Biochemist: Which surface does this 76-residue minibinder cover on its target, an HTH crp-type domain-containing protein?

Target: MSGPYQSFIRNLEQRDELTSQERALIESLPANMRSFERGEELVVENSRPNHSCLLLSGFAGREIILRDGKRQIAAVNIPGDFVDLHAMLLKVMDHTVVALTPCRAAFVPHEDLRRVVAESLHLGRLLWLMTVIDAAIHRAWIASIGRRHAGARVGHLVCELFLRLQAVGLSEPNRLDFPVTQSELADMLGLSVVHVNRSLRELREKNLLVWRGNKIEIPDFAALSGACGFEPTYLNLHKEPR

Starting binder: GDDSADQRRQVKARIAEGNDVMNDLMERWQEAEGDPERRAEIDRLLDRLQALMRAVRRQGDFEPFDQFLADFRAAQ

The predicted pose of the binder on its target:
């Protein structure tokens, strides 16, 4: 029987090797299991949590609400992500993390995560690695939102999510589940809902991406990737000693 | 101002307050390592708090939430 850490361990193992002792140390971490409905906060802005939240199922988003009421979803968290690992070091959450779908999460005390770091410098580097990959994804989103036209922004996001979900064993060969609303997608991409709809129609007409309900089909990943200028290097999806 | 804006502000304030109590309960949960009966008690408080926060968010049902906070603070 696998505990709550299977997707997290798969996430690490895409980037490095783990010993059986290291896996056991991760699996020994205590966790308080909680469920969240769509729209509930996994983490609230300006809080100072003493735990970090590992997403076990569903999707969450880093929510920033501007003074005019407009929302940017600055990142999407998938199963196997700690949504707030950086809070171990930064202390204060400067944004809310909201459930975009129903979510299950494991709350892992910072004291226990610090013990893991004290017992294994290698696991400490891998925790650090997860936060810098998160930063690299933010840079890719900034470039996409700032410079890609609407169709390419949609395609780029879908390529990224497909590979991230594949890395934790949660995608099928040419499709993924992404049960977010078009309003949420618009908030991720810095687009109006009208632009999102138009872009999805155009991508469908070119047979590059077909979004039906909660499922996204990608008939030819290389074609979609080429059309939107997606390069996977920033995801660091290859094993190297860290 | 606007009754809707006032309602949203009151909801937001209570969600922030509830989150602070959840963080306190999570600290107590960690401190109760080796005491599964105490951890189960804390889990029940977390479950109830989450349910009350849902009612605040969905229905503006402040009174049961406010009573829970008063009871929690009185027990300190």
């Amino acid at each position: 029987m696998s505990g709550p850490y299977q997707s997290f361990i798969r996430n690490l193992e895409q980037r490095d090797e783990l010993t059986s002792q290291e896996r056991a140390l991760i699996e020994s971490l205590p966790a308080n299991m909680r469920s969240f409905e769509r729209g509930e906060e996994l983490v609230v802005e300006n809080s100072r949590p003493n735990h970090s939240c590992l997403l076990l199922s569903g999707f969450a988003g880093r929510e920033i609400i501007l003074r005019d009421g407009k929302r940017q979803i600055a990142a999407v968290n998938i199963p196997g992500d700690f949504v707030d690992l950086h809070a171990m070091l930064l202390k204060v959450m400067d944004h809310t993390v909201v459930a975009l779908t129903p979510c299950r999460a494991a709350f892992v005390p910072h004291e226990d995560l610090r013990r893991v770091v004290a017992e294994s410098l290698h696991l400490g580097r891998l925790l650090w690695l997860m936060t810098v990959i998160d930063a690299a994804i933010h840079r890719a989103w900034i470039a996409s939102i700032g410079r890609r036209h609407a169709g390419a922004r949609v395609g780029h996001l879908v390529c990224e999510l497909f590979l991230r979900l594949q890395a934790v064993g949660l995608s099928e060969p040419n499709r993924l589940d992404f049960p977010v609303t078009q309003s949420e997608l618009a908030d991720m991409l810095g687009l109006s809902v009208v632009h999102v709809n138009r872009s999805l129609r155009e991508l469908r007409e070119k047979n590059l991406l077909v979004w039906r309900g909660n499922k996204i089909e990608i008939p030819d990943f290389a074609a979609l990737s080429g059309a939107c200028g997606f390069e996977p290097t920033y995801l660091n999806l290859h094993k190297e000693p860290r | 101002g606007d009754d809707s804006a006032d309602q949203r502000r009151q909801v937001k304030a209570r969600i922030a307050e509830g989150n602070d109590v959840m963080n306190d309960l999570m600290e107590r949960w960690q401190e109760a390592e080796g005491d599964p009966e105490r951890r189960a008690e804390i889990d029940r408080l977390l479950d109830r708090l989450q349910a009350l926060m849902r009612a605040v968010r969905r229905q503006g049902d402040f009174e049961p939430f406010d009573q829970f906070l008063a009871d929690f603070r009185a027990a300190q």

Structural biologist: Two binder helices lie across strands and loops that carry a glutamate cluster and a patch of proline and aromatic rings. Every structure and binding effect here is predicted, not measured.

Biochemist: The starting binder is the current lead. What do W29T, Q30Y and D47G do?

Structural biologist: They are computed to be strongly unfavorable. In the lead, W29 rests against target P30, A31, N32 and P109, Q30 contacts target P109 and E111, and D47 forms a salt bridge with target R34. Threonine offers less surface and glycine has no charge, but the variant has no reliable placement, so any cause is an inference.

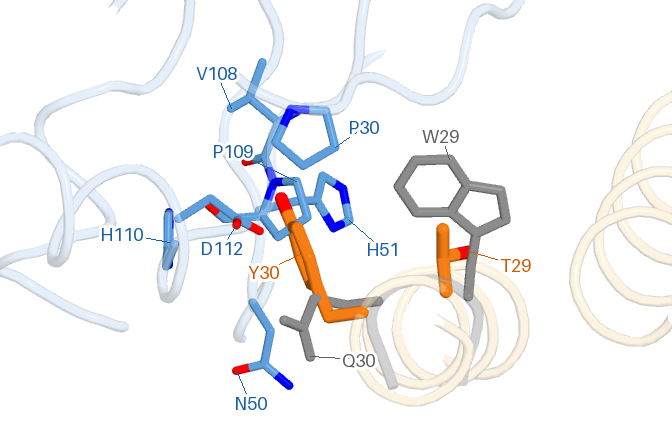
W29T and Q30Y overlaid on the lead's pose near target P30 and P109, with old side chains gray, new ones orange and target residues blue. Dashes in these pictures mark polar contacts in a single prediction; only those that persist from model to model count as bonds in the text.

Biochemist: What about Q30H with Q50Y?

Structural biologist: That ranks far lower. Binder Q30 hydrogen-bonds to target E111, and binder Q50 to target R34 and the S35 backbone. Rigid rings may not reproduce glutamine's bonding geometry.

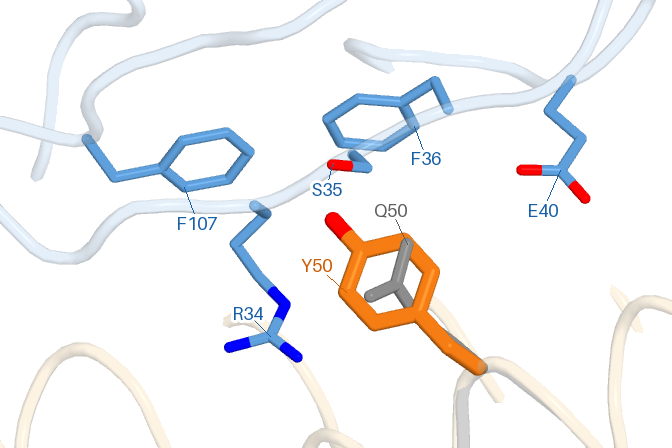
Q50Y overlaid near target R34, S35 and E40.

Biochemist: And N23D, Q30H and R54K?

Structural biologist: They are expected to reduce affinity sharply. Binder N23 only grazes the target, but R54 pairs with target E37 and E40 and bonds to the S35 backbone. Lysine keeps the charge without arginine's broad hydrogen-bonding group, though either accompanying change could also matter.

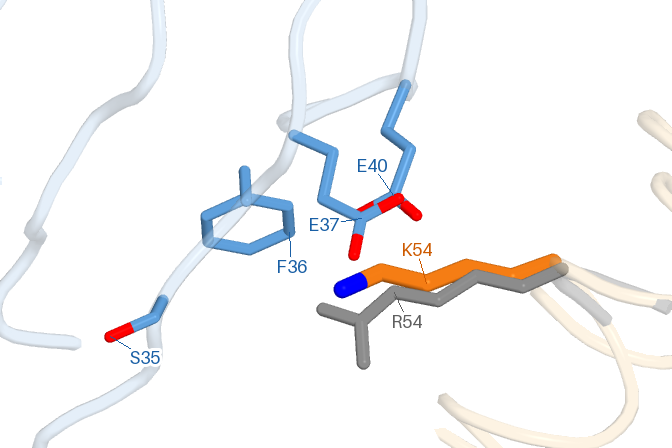
R54K overlaid near target S35, E37 and E40.

Biochemist: How does the step with I15L and R58E fare?

Structural biologist: It ranks much lower. Binder I15 lightly brushes target E41 and V44, while binder R58 forms a salt bridge with target E37. Reversing that charge plausibly turns attraction into repulsion.

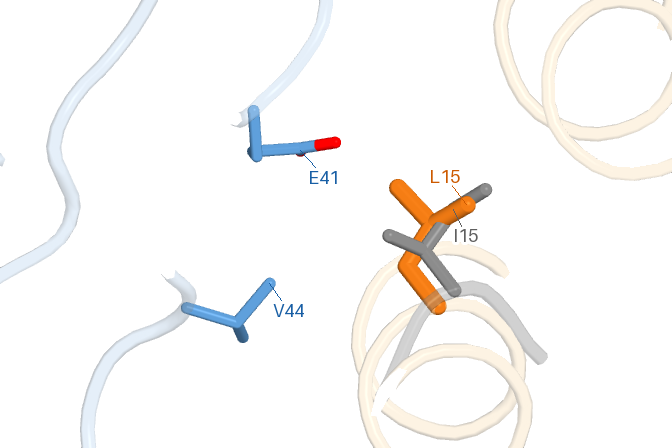
I15L beside target E41 and V44.

Biochemist: What happens with R39Y and R54Y?

Structural biologist: The pair is computed to be highly unfavorable. Binder R39 hardly reaches target P30, whereas tyrosine at binder position 54 cannot make arginine's salt bridges. That loss is a possible cause, but it isn't isolated.

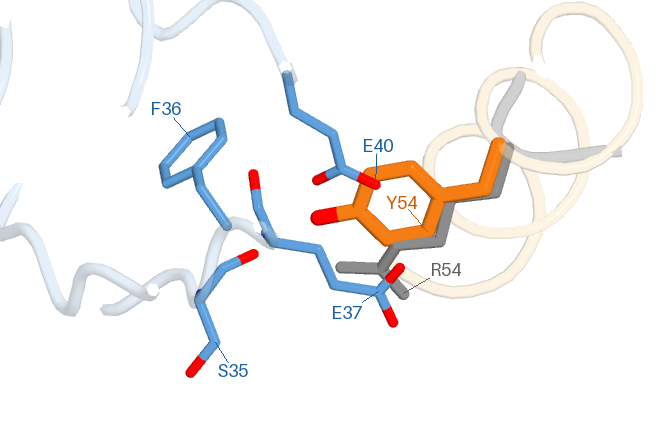
R54Y overlaid near target E37 and E40.

Biochemist: And M26L with L46K?

Structural biologist: This step ranks far below the current lead. Binder M26 nestles against target N32, H51 and F107, and binder L46 skims target N32 and R34. Leucine keeps position 26 hydrophobic, while lysine may be repelled by R34.

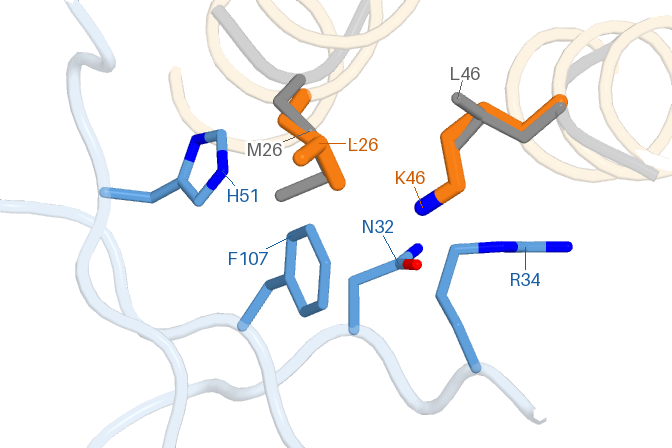
M26L and L46K overlaid near target N32, R34 and F107.

Biochemist: Suppose M26L comes with W29R and Q30H?

Structural biologist: That is expected to reduce affinity greatly. These binder positions cover the patch around target N32, F107 and P109. Trading tryptophan's broad ring for a flexible, charged chain may weaken that packing.

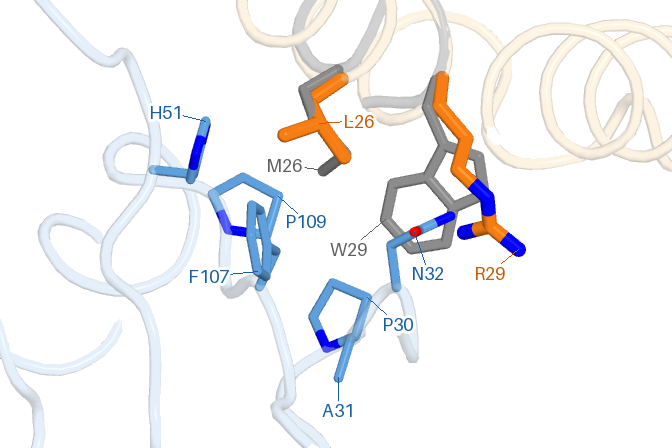
M26L and W29R overlaid near target P30, F107 and P109.

Biochemist: What of M26N, D43Y and R57K?

Structural biologist: They are computed to be very unfavorable. In the lead, M26 meets target F107, D43 hydrogen-bonds to target N32, and R57 pairs with target E41. The replacements are respectively more polar, bulkier and shorter, and any could disturb the fit.

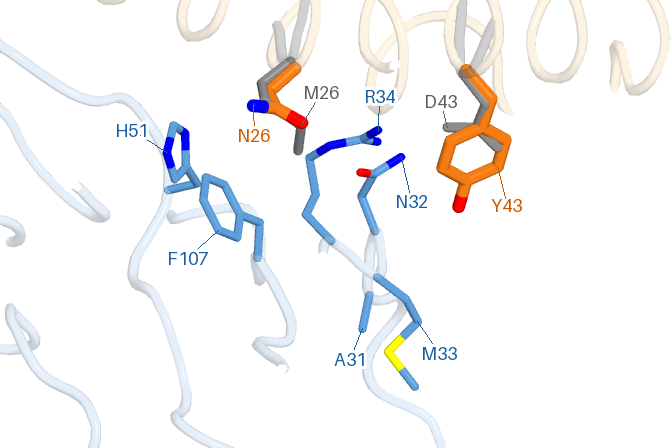
M26N and D43Y overlaid near target N32, H51 and F107.

Biochemist: How about N19G and Q30D?

Structural biologist: They rank much lower. Glycine removes the binder side chain lying against target V44 and may loosen the helix. Aspartate brings negative charge toward target E111, where glutamine makes a hydrogen bond.

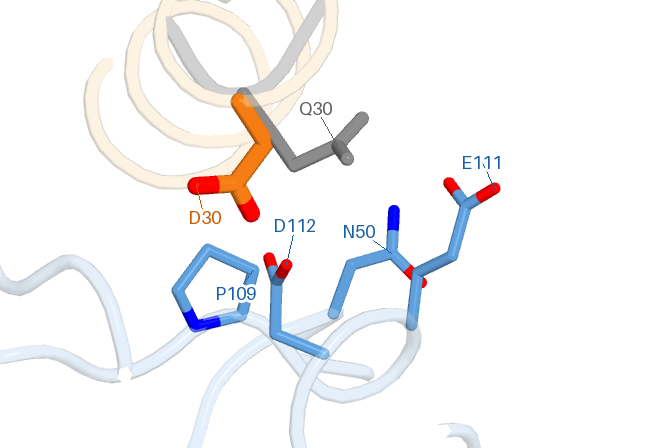
Q30D overlaid near target P109, E111 and D112.

Biochemist: And M26T with R58E?

Structural biologist: A large reduction in affinity is expected. Threonine may be too short to match methionine's contact with target H51 and F107, and glutamate again replaces a positive partner of target E37.

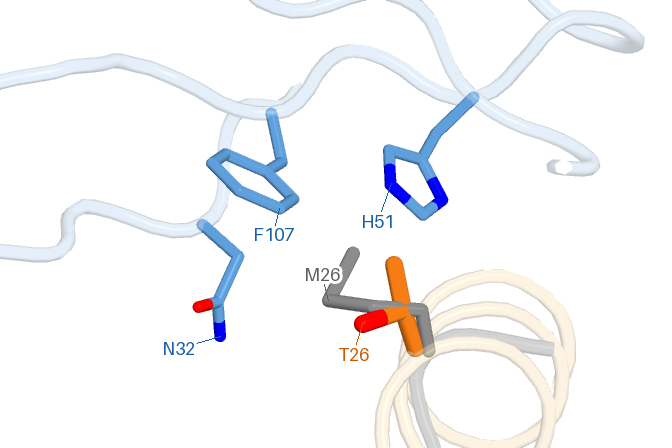
M26T overlaid near target N32, H51 and F107.

Biochemist: What do Q30F and D47E give?

Structural biologist: A design that ranks far lower, so the starting binder remains the current lead. Phenylalanine cannot keep the hydrogen bond to target E111, and glutamate's extra length may misalign the salt bridge with target R34. Like the preceding variants, this one lacks a dependable modelled complex, leaving its new contacts unknown.

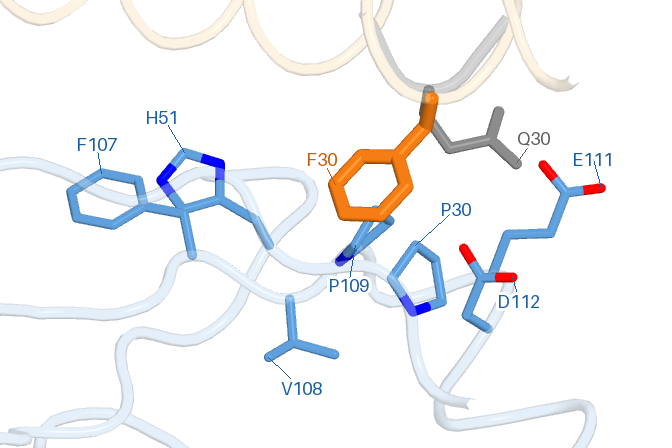
Q30F overlaid near target P30, P109 and E111.

Biochemist: What about M22R with M26L?

Structural biologist: That is computed to be favorable, and both changes enter the current lead. Binder M22 only brushes target R34, but R22 hydrogen-bonds to the backbone of target E41 and L42, a task suited to a long hydrogen-bond donor. Binder L26 keeps methionine's packing partners.

Elsewhere, binder K12, N23 and E27 gain contacts with target E45, P49 and N50, respectively, and binder E33 no longer lies close to the like-charged target D112. Binder W29 loses its packing against target P109, as does binder Q30 against target E111. The new backbone bonds may explain the gain, but neither change appears alone.

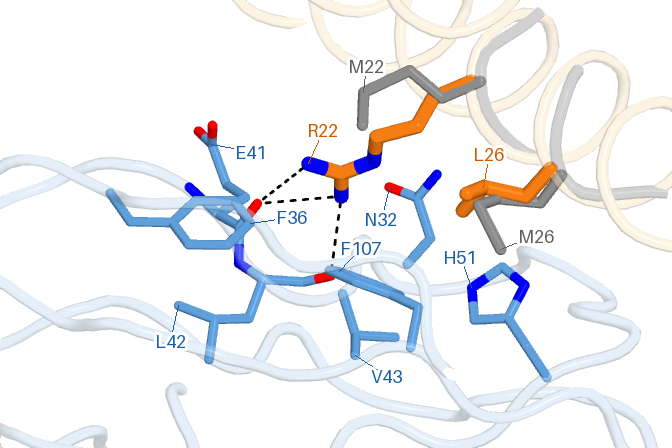
M22R and M26L with target E41, L42, H51 and F107.

Biochemist: From that lead, what do N19H, R22A and D47R do?

Structural biologist: They are expected to reduce affinity steeply. Alanine cannot bond to the target backbone as R22 does, D47R puts like charge opposite target R34, and histidine adds bulk by target V44. No trustworthy placement emerges to distinguish these possibilities.

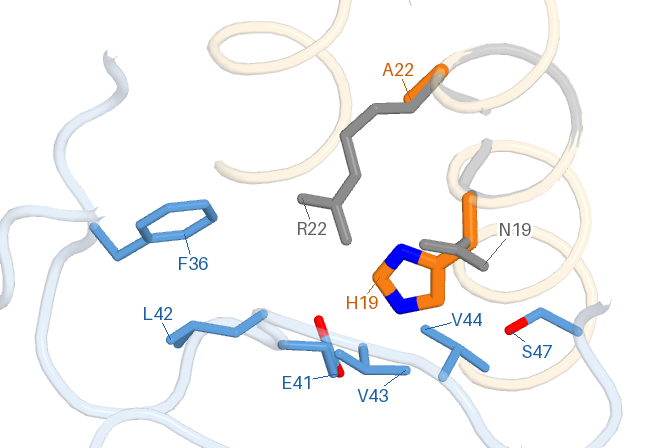
N19H and R22A overlaid near target E41, L42 and V44.

Biochemist: And R22E, N23Q and L46H?

Structural biologist: That step ranks far lower, again without a reliable placement. Glutamate cannot donate arginine's hydrogen bonds. In the current lead, N23 sits against target P49 and bonds to target H51, so glutamine may overshoot. Binder L46 makes too little contact to suggest what histidine does.

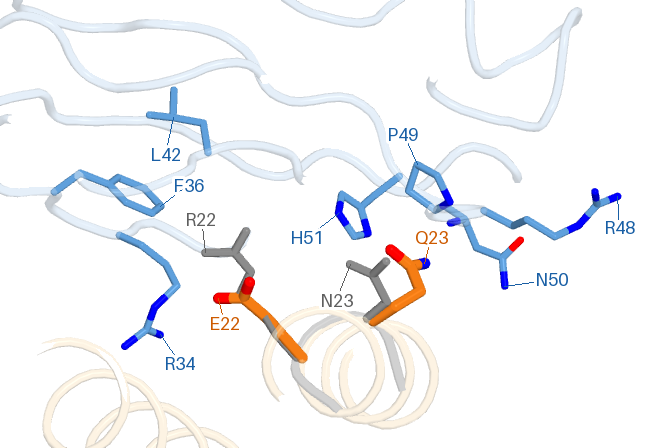
R22E and N23Q overlaid near target L42, P49 and H51.

Biochemist: How do E27S, Q30F and D43N fare?

Structural biologist: They are expected to enhance affinity, and all are carried forward. Binder F30 gives up the hydrogen bond to target E111, but extends its packing from target P109 to P30, A31 and N32. Aromatic rings often sit well against prolines. Binder N43 keeps the bond to target N32, while binder S27 loses the one to target N50. Binder L46 now rests against target R34, and binder W29 leaves target P30.

Broader packing may outweigh the lost bonds. Yet Q30F ranks far lower alongside D47E in the starting binder, so the surrounding changes matter.

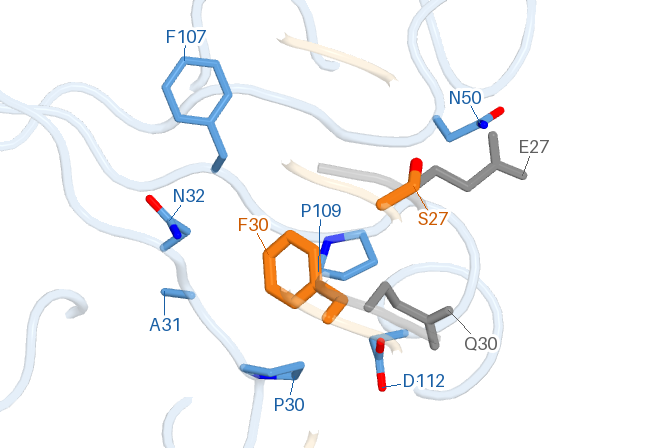
Q30F and E27S with target P30, A31, N32, N50 and P109.

Biochemist: Which design is best overall?

Structural biologist: The one carrying M22R, M26L, E27S, Q30F and D43N. It ranks far higher than the start, and its interface is confidently predicted.

Final binder: GDDSADQRRQVKARIAEGNDVRNDLLSRWFEAEGDPERRAEINRLLDRLQALMRAVRRQGDFEPFDQFLADFRAAQ

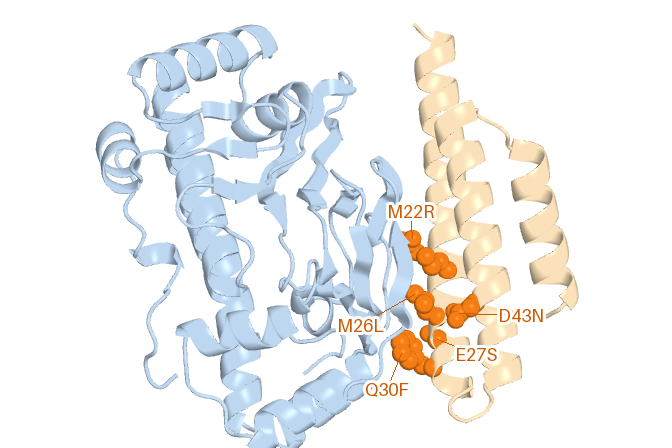
The final complex, with the target pale blue, the binder pale orange and side chains that differ from the start as orange spheres.

Biochemist: So what does this target want from a binder?

Structural biologist: The predictions favor positive side chains facing its glutamates: binder R54, R57 and R58 toward target E37, E40 and E41, and binder K12 toward target E45. They favor a long donor like binder R22 for the target's E41 and L42 backbone, and hydrophobic or aromatic side chains like binder L26, W29 and F30 over the patch around target N32, F107 and P109.

Target R34 is met by the binder's acidic D47, polar Q50 and nonpolar L46. Binder N43 supplies a compact hydrogen-bonding group for target N32, while binder I15, N19 and N23 cover the target loop around V44 and P49.

Because every step combines changes, the warnings are inferences. The predictions disfavor combinations that reverse the charge at binder positions 22, 47 or 58, replace R54 or W29, put small polar residues at 26, or introduce glycine into the contacting helices.